The starting design is a nanobody that sits against methionine--tRNA ligase using all three CDR loops and part of its framework. No lab measurements are involved: every structure here is predicted, and every effect is judged from a computed assessment of the interface.

The target sequence, possibly a single domain of the enzyme: MESQQQQAAPAAQQPAAAPAPIPATITYDDFAKLALRVATIVEAAAIEKSKKLLRLQIDLGNNERRQILAGIKEHYAPEQLVGRQIVVIANLAPREVIKGETSYGMLLAAHDAATGKVILVAPSDVAGPGSKVS

The starting nanobody, numbered straight along the chain rather than by an antibody scheme: QVQLQESGGGLVQPGGSLRLSCIASGRTSRLLFMGWFRQVPGKERTFVSGILWALGTTYYVNSVKGRFTISRDRAKNTVYLQMNSLKPEDTAVYYCAALLILDPDAYWGQGTQVTVSS

The predicted pose of the binder on its target:
């Protein structure tokens, strides 16, 4: 019973008439599946055919770099981002977010409804690239 | 919340060297990252090199690897860019940049001109 998920009504299955509620509870083992990591942004560029997407190259430590795409172009100029640390989910399945552009992870951001701002989630102090987040 | 002051630009022949310096003042206890960007007229600023302040991890754009070296002196709140084997394509205005922890803004110096010509 303790390992049973809540009734299969995750946010994706609920009616879309109201703001999405907090999804059903998960176990610690569910959370432990996420590879959350600190990354340093080392390149940032606008994607010409997109009003919203930036292409980011991120340093995950141990000479591992990868590309992610993030819908933050309206909120951040590329030069504000190089050197900034973020929290990423590193084990999200690759997604072709826009034709010809594949994202190999996803950064975390807060979406402030009161101001309309998108605010990157970051460690509160400098952390080694690739540091585990739990 | 920080002010940045660059120095060290100038005119140099191809193959020559320059050393840029940038001093940060203000809320420097929150420095996350300092680095250098460059801009050629009519083009966007592009990243050159930077350093994670507390850890000392360095980053370079490929075109300057092996020629440029970034370093910092934490006691003086100063970042340095040693530029060796300079090429005409390195000609640009060089801007010091800083990021602070828990601050979404980037902070910029006024820029220093580097000109590499024979």
């Amino acid at each position: 019973m303790e390992s049973q998920q809540q009734q299969a009504a995750p946010a994706a299955q609920q009616p879309a008439a109201a703001p999405a509620p907090i999804p059903a509870t998960i176990t610690y083992d569910d959370f432990a599946k996420l590879a959350l990591r600190v990354a340093t942004i080392v390149e940032a560029a606008a994607i010409e055919k997109s009003k919203k997407l930036l292409r980011l190259q991120i340093d995950l430590g141990n000479n591992e770099r990868r590309q992610i795409l993030a819908g933050i172009k309206e909120h951040y100029a590329p030069e504000q981002l190089v050197g900034r640390q973020i929290v990423v989910i590193a084990n999200l399945a690759p997604r072709e977010v826009i034709k010809g552009e594949t994202s190999y992870g996803m950064l975390l951001a807060a979406h402030d409804a009161a101001t309309g701002k998108v605010i990157l989630v970051a460690p509160s102090d400098v952390a080694g690239p690739g540091s585990k987040v739990s | 919340q920080v002010q940045l002051q660059e120095s060290g630009g100038g005119l140099v022949q191809p193959g020559g060297s320059l050393r840029l310096s940038c001093i940060a003042s203000g809320r420097t206890s929150r420095l996350l990252f300092m680095g250098w960007f460059r801009q050629v007229p009519g083009k966007e600023r592009t990243f050159v090199s930077g350093i994670l302040w507390a850890l000392g991890t360095t980053y370079y754009v490929n075109s300057v690897k092996g020629r440029f070296t970034i370093s910092r002196d934490r006691a003086k709140n100063t970042v340095y860019l040693q530029m060796n084997s300079l090429k005409p394509e390195d000609t640009a205005v060089y801007y010091c940049a800083a990021l602070l922890i828990l601050d979404p803004d980037a902070y910029w110096g006024q820029g220093t001109q580097v000109t590499v010509s024979s």

In CDR1, L32 touches the target's Q85 and V126, and F33 covers its V82 and G83. CDR2 sets L52 against target P129, A54 and L55 against V126, and Y59 against T40, V42 and D59. In CDR3, L99 lies over target G83 and R84, I101 meets S124 through V126, and D103 and P104 make backbone hydrogen bonds to R84. Framework residues F37, F47 and W108 share the patch around target E79 and V82.

The first step mutates L to Q at position 99, and the modelled interface deteriorates sharply. The leucine rests on target G83 and R84, whereas the glutamine variant has no reliable placement. Glycine leaves a flat stretch of backbone exposed, which probably suits a nonpolar cover better than an amide. The starting design remains the current lead.

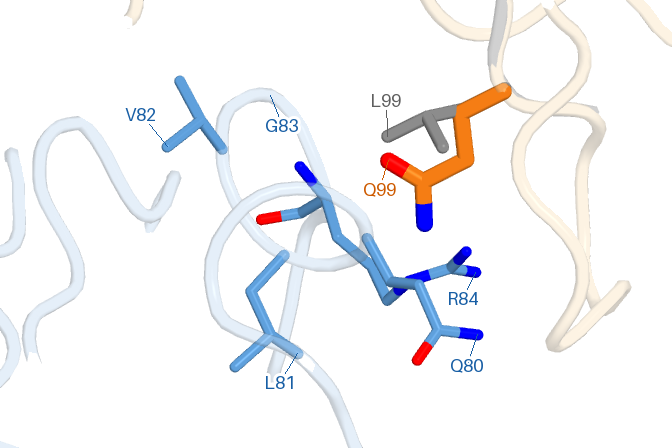
L to Q at position 99, overlaid on the earlier pose near target V82, G83 and R84, with the old side chain gray, the new one orange and target residues blue. Only one of the repeated predictions is pictured each time, with dashes for its possible hydrogen bonds; some don't hold up in repeat predictions, and the text doesn't count them.

Changing L to N at position 32 leaves the calculation essentially unmoved. Asparagine keeps the contact with target V126 and gives up Q85, suggesting that this CDR1 position does not need a hydrophobic side chain. The mutation is not kept.

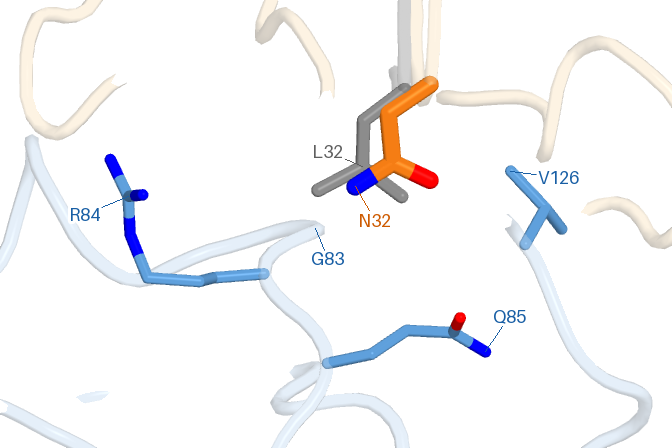
L to N at position 32, beside target Q85 and V126.

Next comes I to L at position 101, which is expected to enhance affinity. Isoleucine touches target S124, D125 and V126, while leucine touches only D125, so the contacts do not explain the gain. Leucine branches farther from the backbone and may sit more comfortably in CDR3. This variant becomes the current lead.

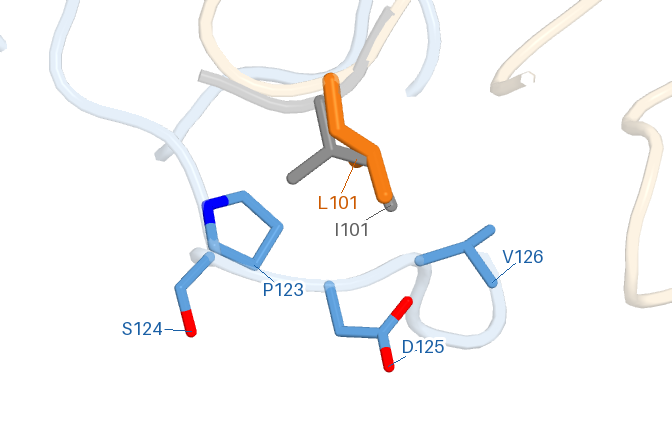
I to L at position 101, with target S124, D125 and V126.

With T to V at position 57, the modelled interface improves. Neither side chain makes a lasting contact with the target, so any effect is presumably indirect. Replacing a hydroxyl with a methyl might help settle CDR2 between L55 and Y59. The valine joins L101 in the current lead.

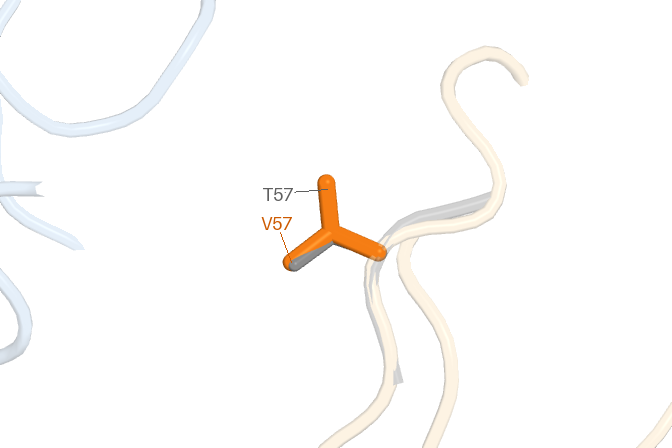
T to V at position 57, with no target residue near enough to draw.

Three CDR3 mutations then arrive together: L to I at position 101, P to R at position 104 and A to N at position 106. The combination is expected to hurt. I101 regains target V126. R104 keeps proline's backbone bond to R84, drops the one to Q80, and reaches Y76 and the backbone of H75. Where alanine only grazed the target, N106 lies against Q80 and hydrogen-bonds to R84 and the E79 backbone. The binder's F33 loses V82.

The new bonds do not add up to a better prediction. Undoing the earlier gain at 101 is a plausible cause, though this step cannot separate the three mutations, and none is retained.

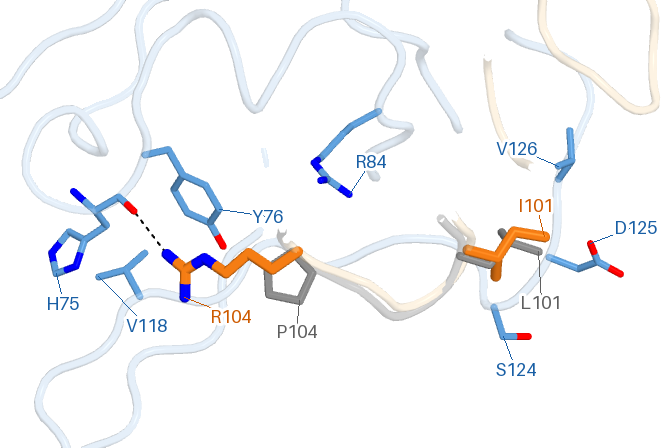
P to R at position 104 and L to I at position 101, with target H75, Y76, R84, D125 and V126.

In CDR2, L to K at position 55 is disfavored by the calculation. Both side chains touch target V126 and A127. Nearby, the binder's L52, A54 and A106 pick up contacts while L32 loses V126. A likely reading is that a charged group suits this small nonpolar patch less well than leucine, which stays.

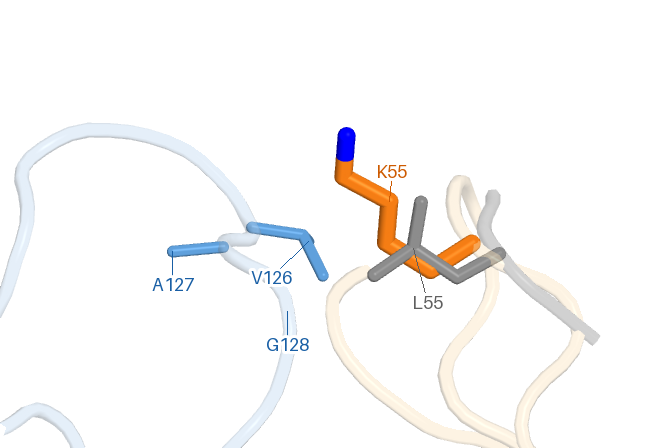
L to K at position 55, alongside target V126, A127 and G128.

Mutating Y to V at position 59 is expected to reduce affinity greatly. In the current lead, the tyrosine lies against target T40, V42 and D59 and hydrogen-bonds to T40 and D59. With valine, the model cannot place the nanobody with confidence. Valine is hydrophobic, but it lacks both the ring's reach and the hydroxyl, and it is discarded.

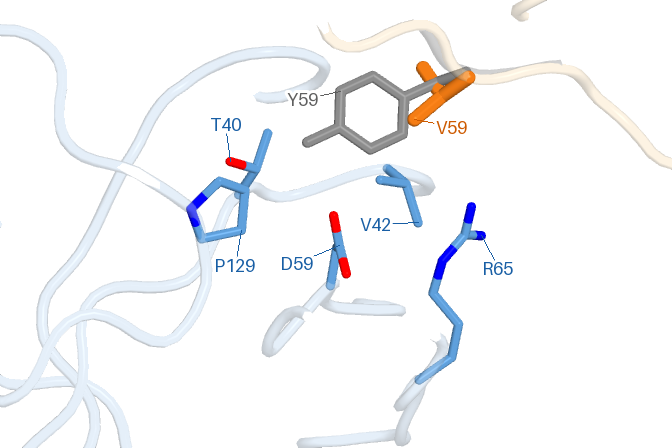
Y to V at position 59, overlaid on the earlier pose near target T40, V42 and D59.

The following step is Y to A at position 59, and the modelled interface deteriorates severely. Again no dependable pose emerges. Both replacements remove the ring and its hydrogen bonds at once, so we cannot tell which matters more, but the tyrosine looks like an anchor and is kept.

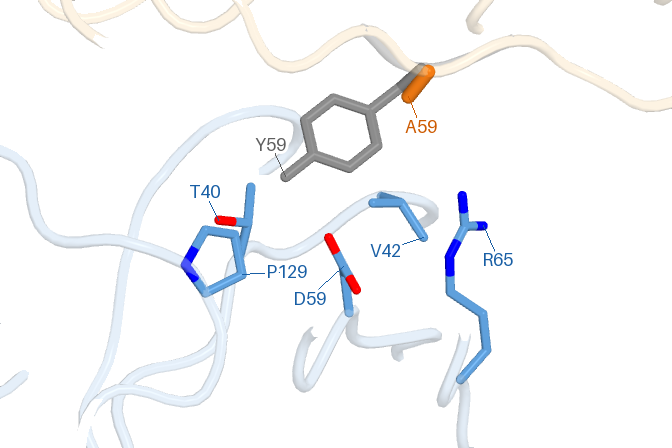
Y to A at position 59, overlaid on the earlier pose near target T40, V42 and D59.

L to Q at position 99 returns, now with V57 and L101 in place, and is strongly disfavored. This time there is a pose to inspect. Glutamine still covers target G83 and R84 and adds hydrogen bonds to the backbone of Q80 and V82. Meanwhile, the binder's Y59 loses its bond to T40, and D103 its backbone bond to R84. The amide's new bonds apparently cannot repay the loss of a nonpolar side chain and the disturbance elsewhere. L99 stays.

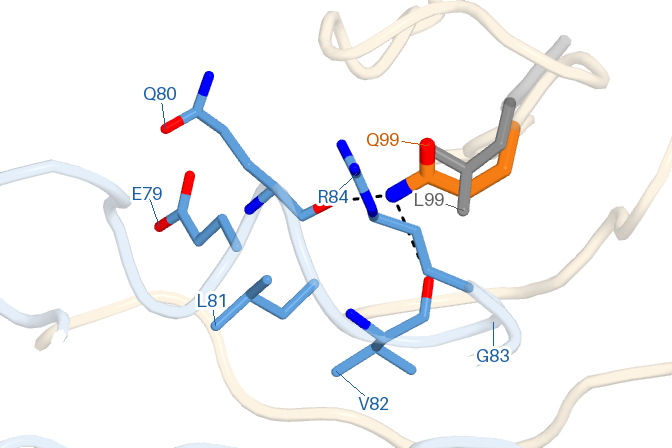
L to Q at position 99, with the target stretch from E79 to R84.

Another step combines L to P at position 32, L to I at position 52 and L to R at position 55. Together they are expected to hurt badly. The three leucines line target V126, A127 and P129, and without them no credible complex is predicted. Proline constrains the backbone, isoleucine changes the branching and arginine adds charge, so any could contribute. The current lead is unchanged.

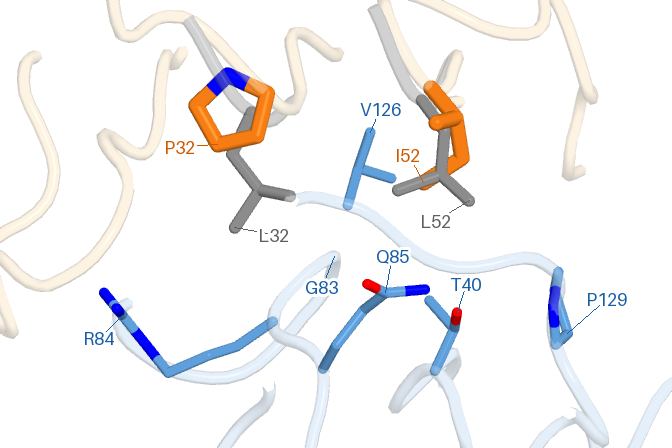
L to I at position 52 and L to P at position 32, overlaid on the earlier pose near target Q85, V126 and P129.

With F to M at position 33, Y to A at position 59 and D to Q at position 103, the modelled interface deteriorates drastically. The original residues cover target V82 and G83, hold T40, V42 and D59, and bond to R84, respectively. The variant's placement is too uncertain to read. Alanine at 59 does comparable damage alone, so this says little about the other two mutations. All three are dropped.

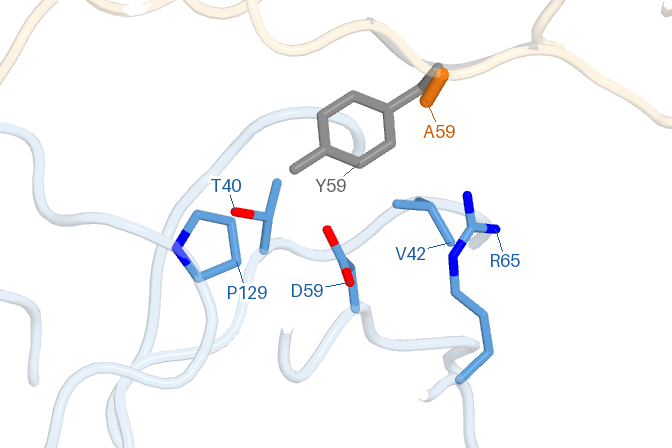
Y to A at position 59 from the triple variant, overlaid on the earlier pose near target T40, V42 and D59.

The calculation heavily disfavors the next trio: L to H at position 52, L to F at position 55 and L to Q at position 99. Leucines that met target P129, V126, A127, G83 and R84 give way to two rings and an amide, and no trustworthy pose results. Since Q99 is very costly by itself, the rings cannot be judged separately. The leucines remain.

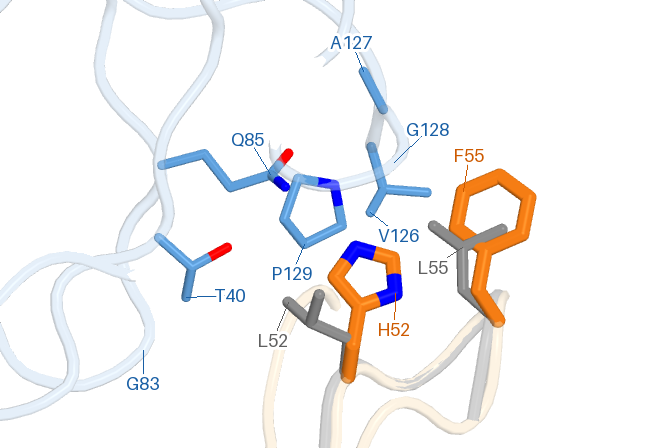
L to F at position 55 and L to H at position 52, overlaid on the earlier pose near target V126, A127 and P129.

Now L to S at position 32 is joined by P to R at position 104 and A to N at position 106, and the set is expected to enhance affinity. Serine only brushes target V126, which leucine leaned on. R104 again reaches Y76 and the H75 backbone while keeping its backbone bond to R84. N106 improves on alanine's glancing touch, meeting Q80 and bonding to the E79 backbone. Elsewhere, framework R45 forms a salt bridge with target E79, L52 gains Q85, and F33 loses V82.

The earlier set containing R104 and N106 had isoleucine at 101 and leucine at 32. The pair's value may therefore depend on its company, or serine may supply the gain, as no variant isolates these three mutations. All are carried into the current lead.

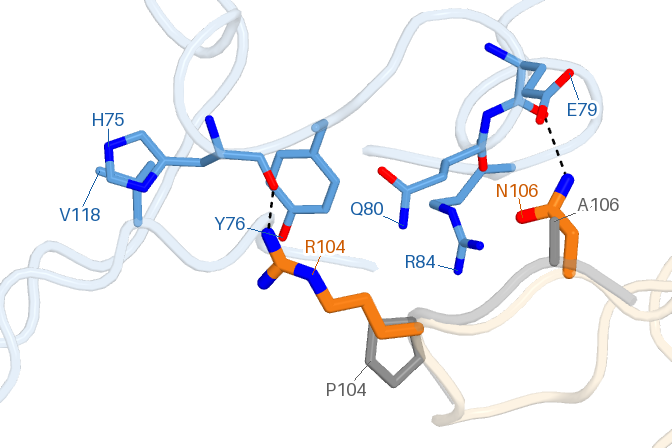
P to R at position 104 and A to N at position 106, with target H75, Y76, E79, Q80 and R84.

On this background, L to Q at position 55 is expected to reduce affinity. Glutamine keeps leucine's contacts with target V126 and A127 and adds a hydrogen bond to the V126 backbone. The binder's L101 gains V126, but L52 loses Q85 and V126, and N106 loses Q80. As with lysine, a polar tip seems a poorer match here than leucine, which is retained.

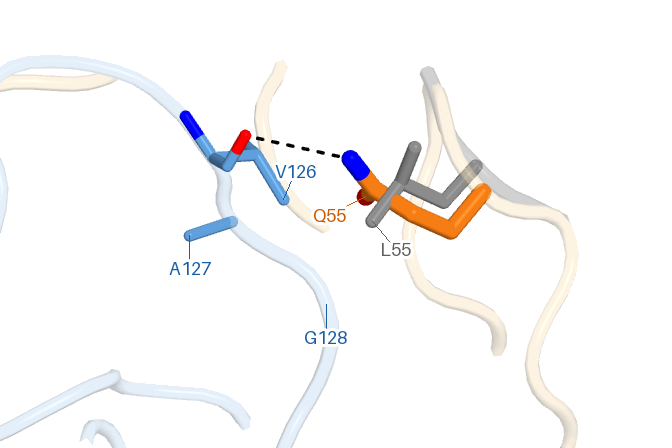
L to Q at position 55, next to target V126, A127 and G128.

After L to G at position 52, the modelled interface deteriorates dramatically. Leucine bridges target Q85, V126 and P129, while the glycine variant finds no convincing position. Removing the side chain probably leaves a gap and may loosen CDR2, so the current lead stands.

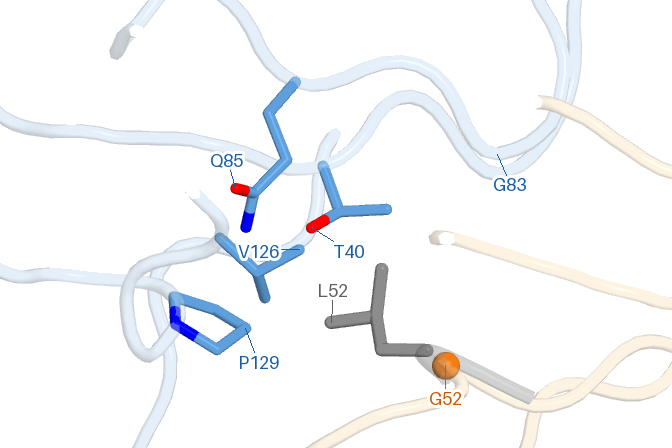
L to G at position 52, overlaid on the earlier pose near target Q85, V126 and P129.

Mutating F to Q at position 33 is expected to hurt a great deal. The phenylalanine touches only target G83, yet with glutamine the predicted complex becomes unreliable. A flat ring is a natural partner for glycine's exposed backbone, and it may also support neighboring binder residues. F33 is kept.

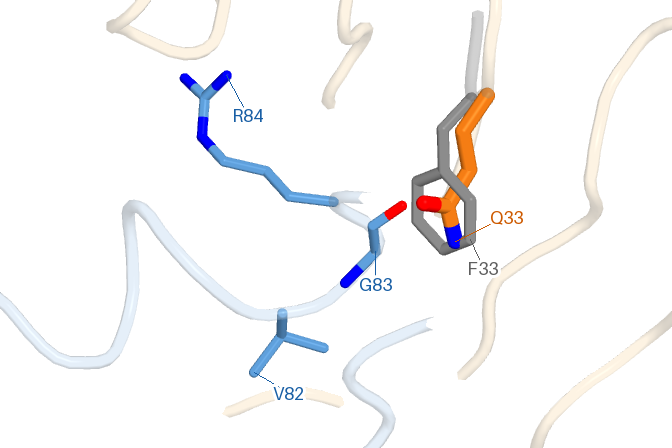
F to Q at position 33, overlaid on the earlier pose near target V82, G83 and R84.

The best design overall carries S32, V57, L101, R104 and N106. It is strongly favored over the start by the calculation, and its interface is predicted with confidence.

Its sequence is: QVQLQESGGGLVQPGGSLRLSCIASGRTSRLSFMGWFRQVPGKERTFVSGILWALGVTYYVNSVKGRFTISRDRAKNTVYLQMNSLKPEDTAVYYCAALLLLDRDNYWGQGTQVTVSS

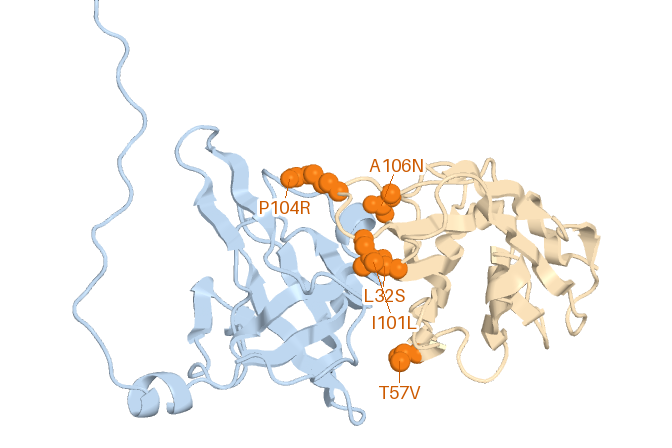
The whole final complex, with the target pale blue, the binder pale orange and side chains that differ from the start as orange spheres.

For this target, the predictions favor nonpolar cover over G83 and R84, supplied by the binder's F33 and L99. They favor a tyrosine at 59 that can both lie against and hydrogen-bond to the target's T40 and D59 patch, and leucines at 52 and 55 along target V126, A127 and P129. Leucine is preferred to isoleucine at 101 and valine to threonine at 57, for reasons the contacts leave open.

Polar side chains find room at binder position 32 and toward target H75 through Q80, where R104 and N106 reach backbone groups, although their benefit appears only in combination with S32. Framework F37 and F47 cover target V82, and R45 and W108 meet E79. These framework positions are untested, as is the binder's K65, which sits near the like-charged target R65. The predictions argue against shrinking 52 or 59, putting glutamine at 33 or 99, and making 55 polar or charged, even when the replacement offers a new hydrogen bond.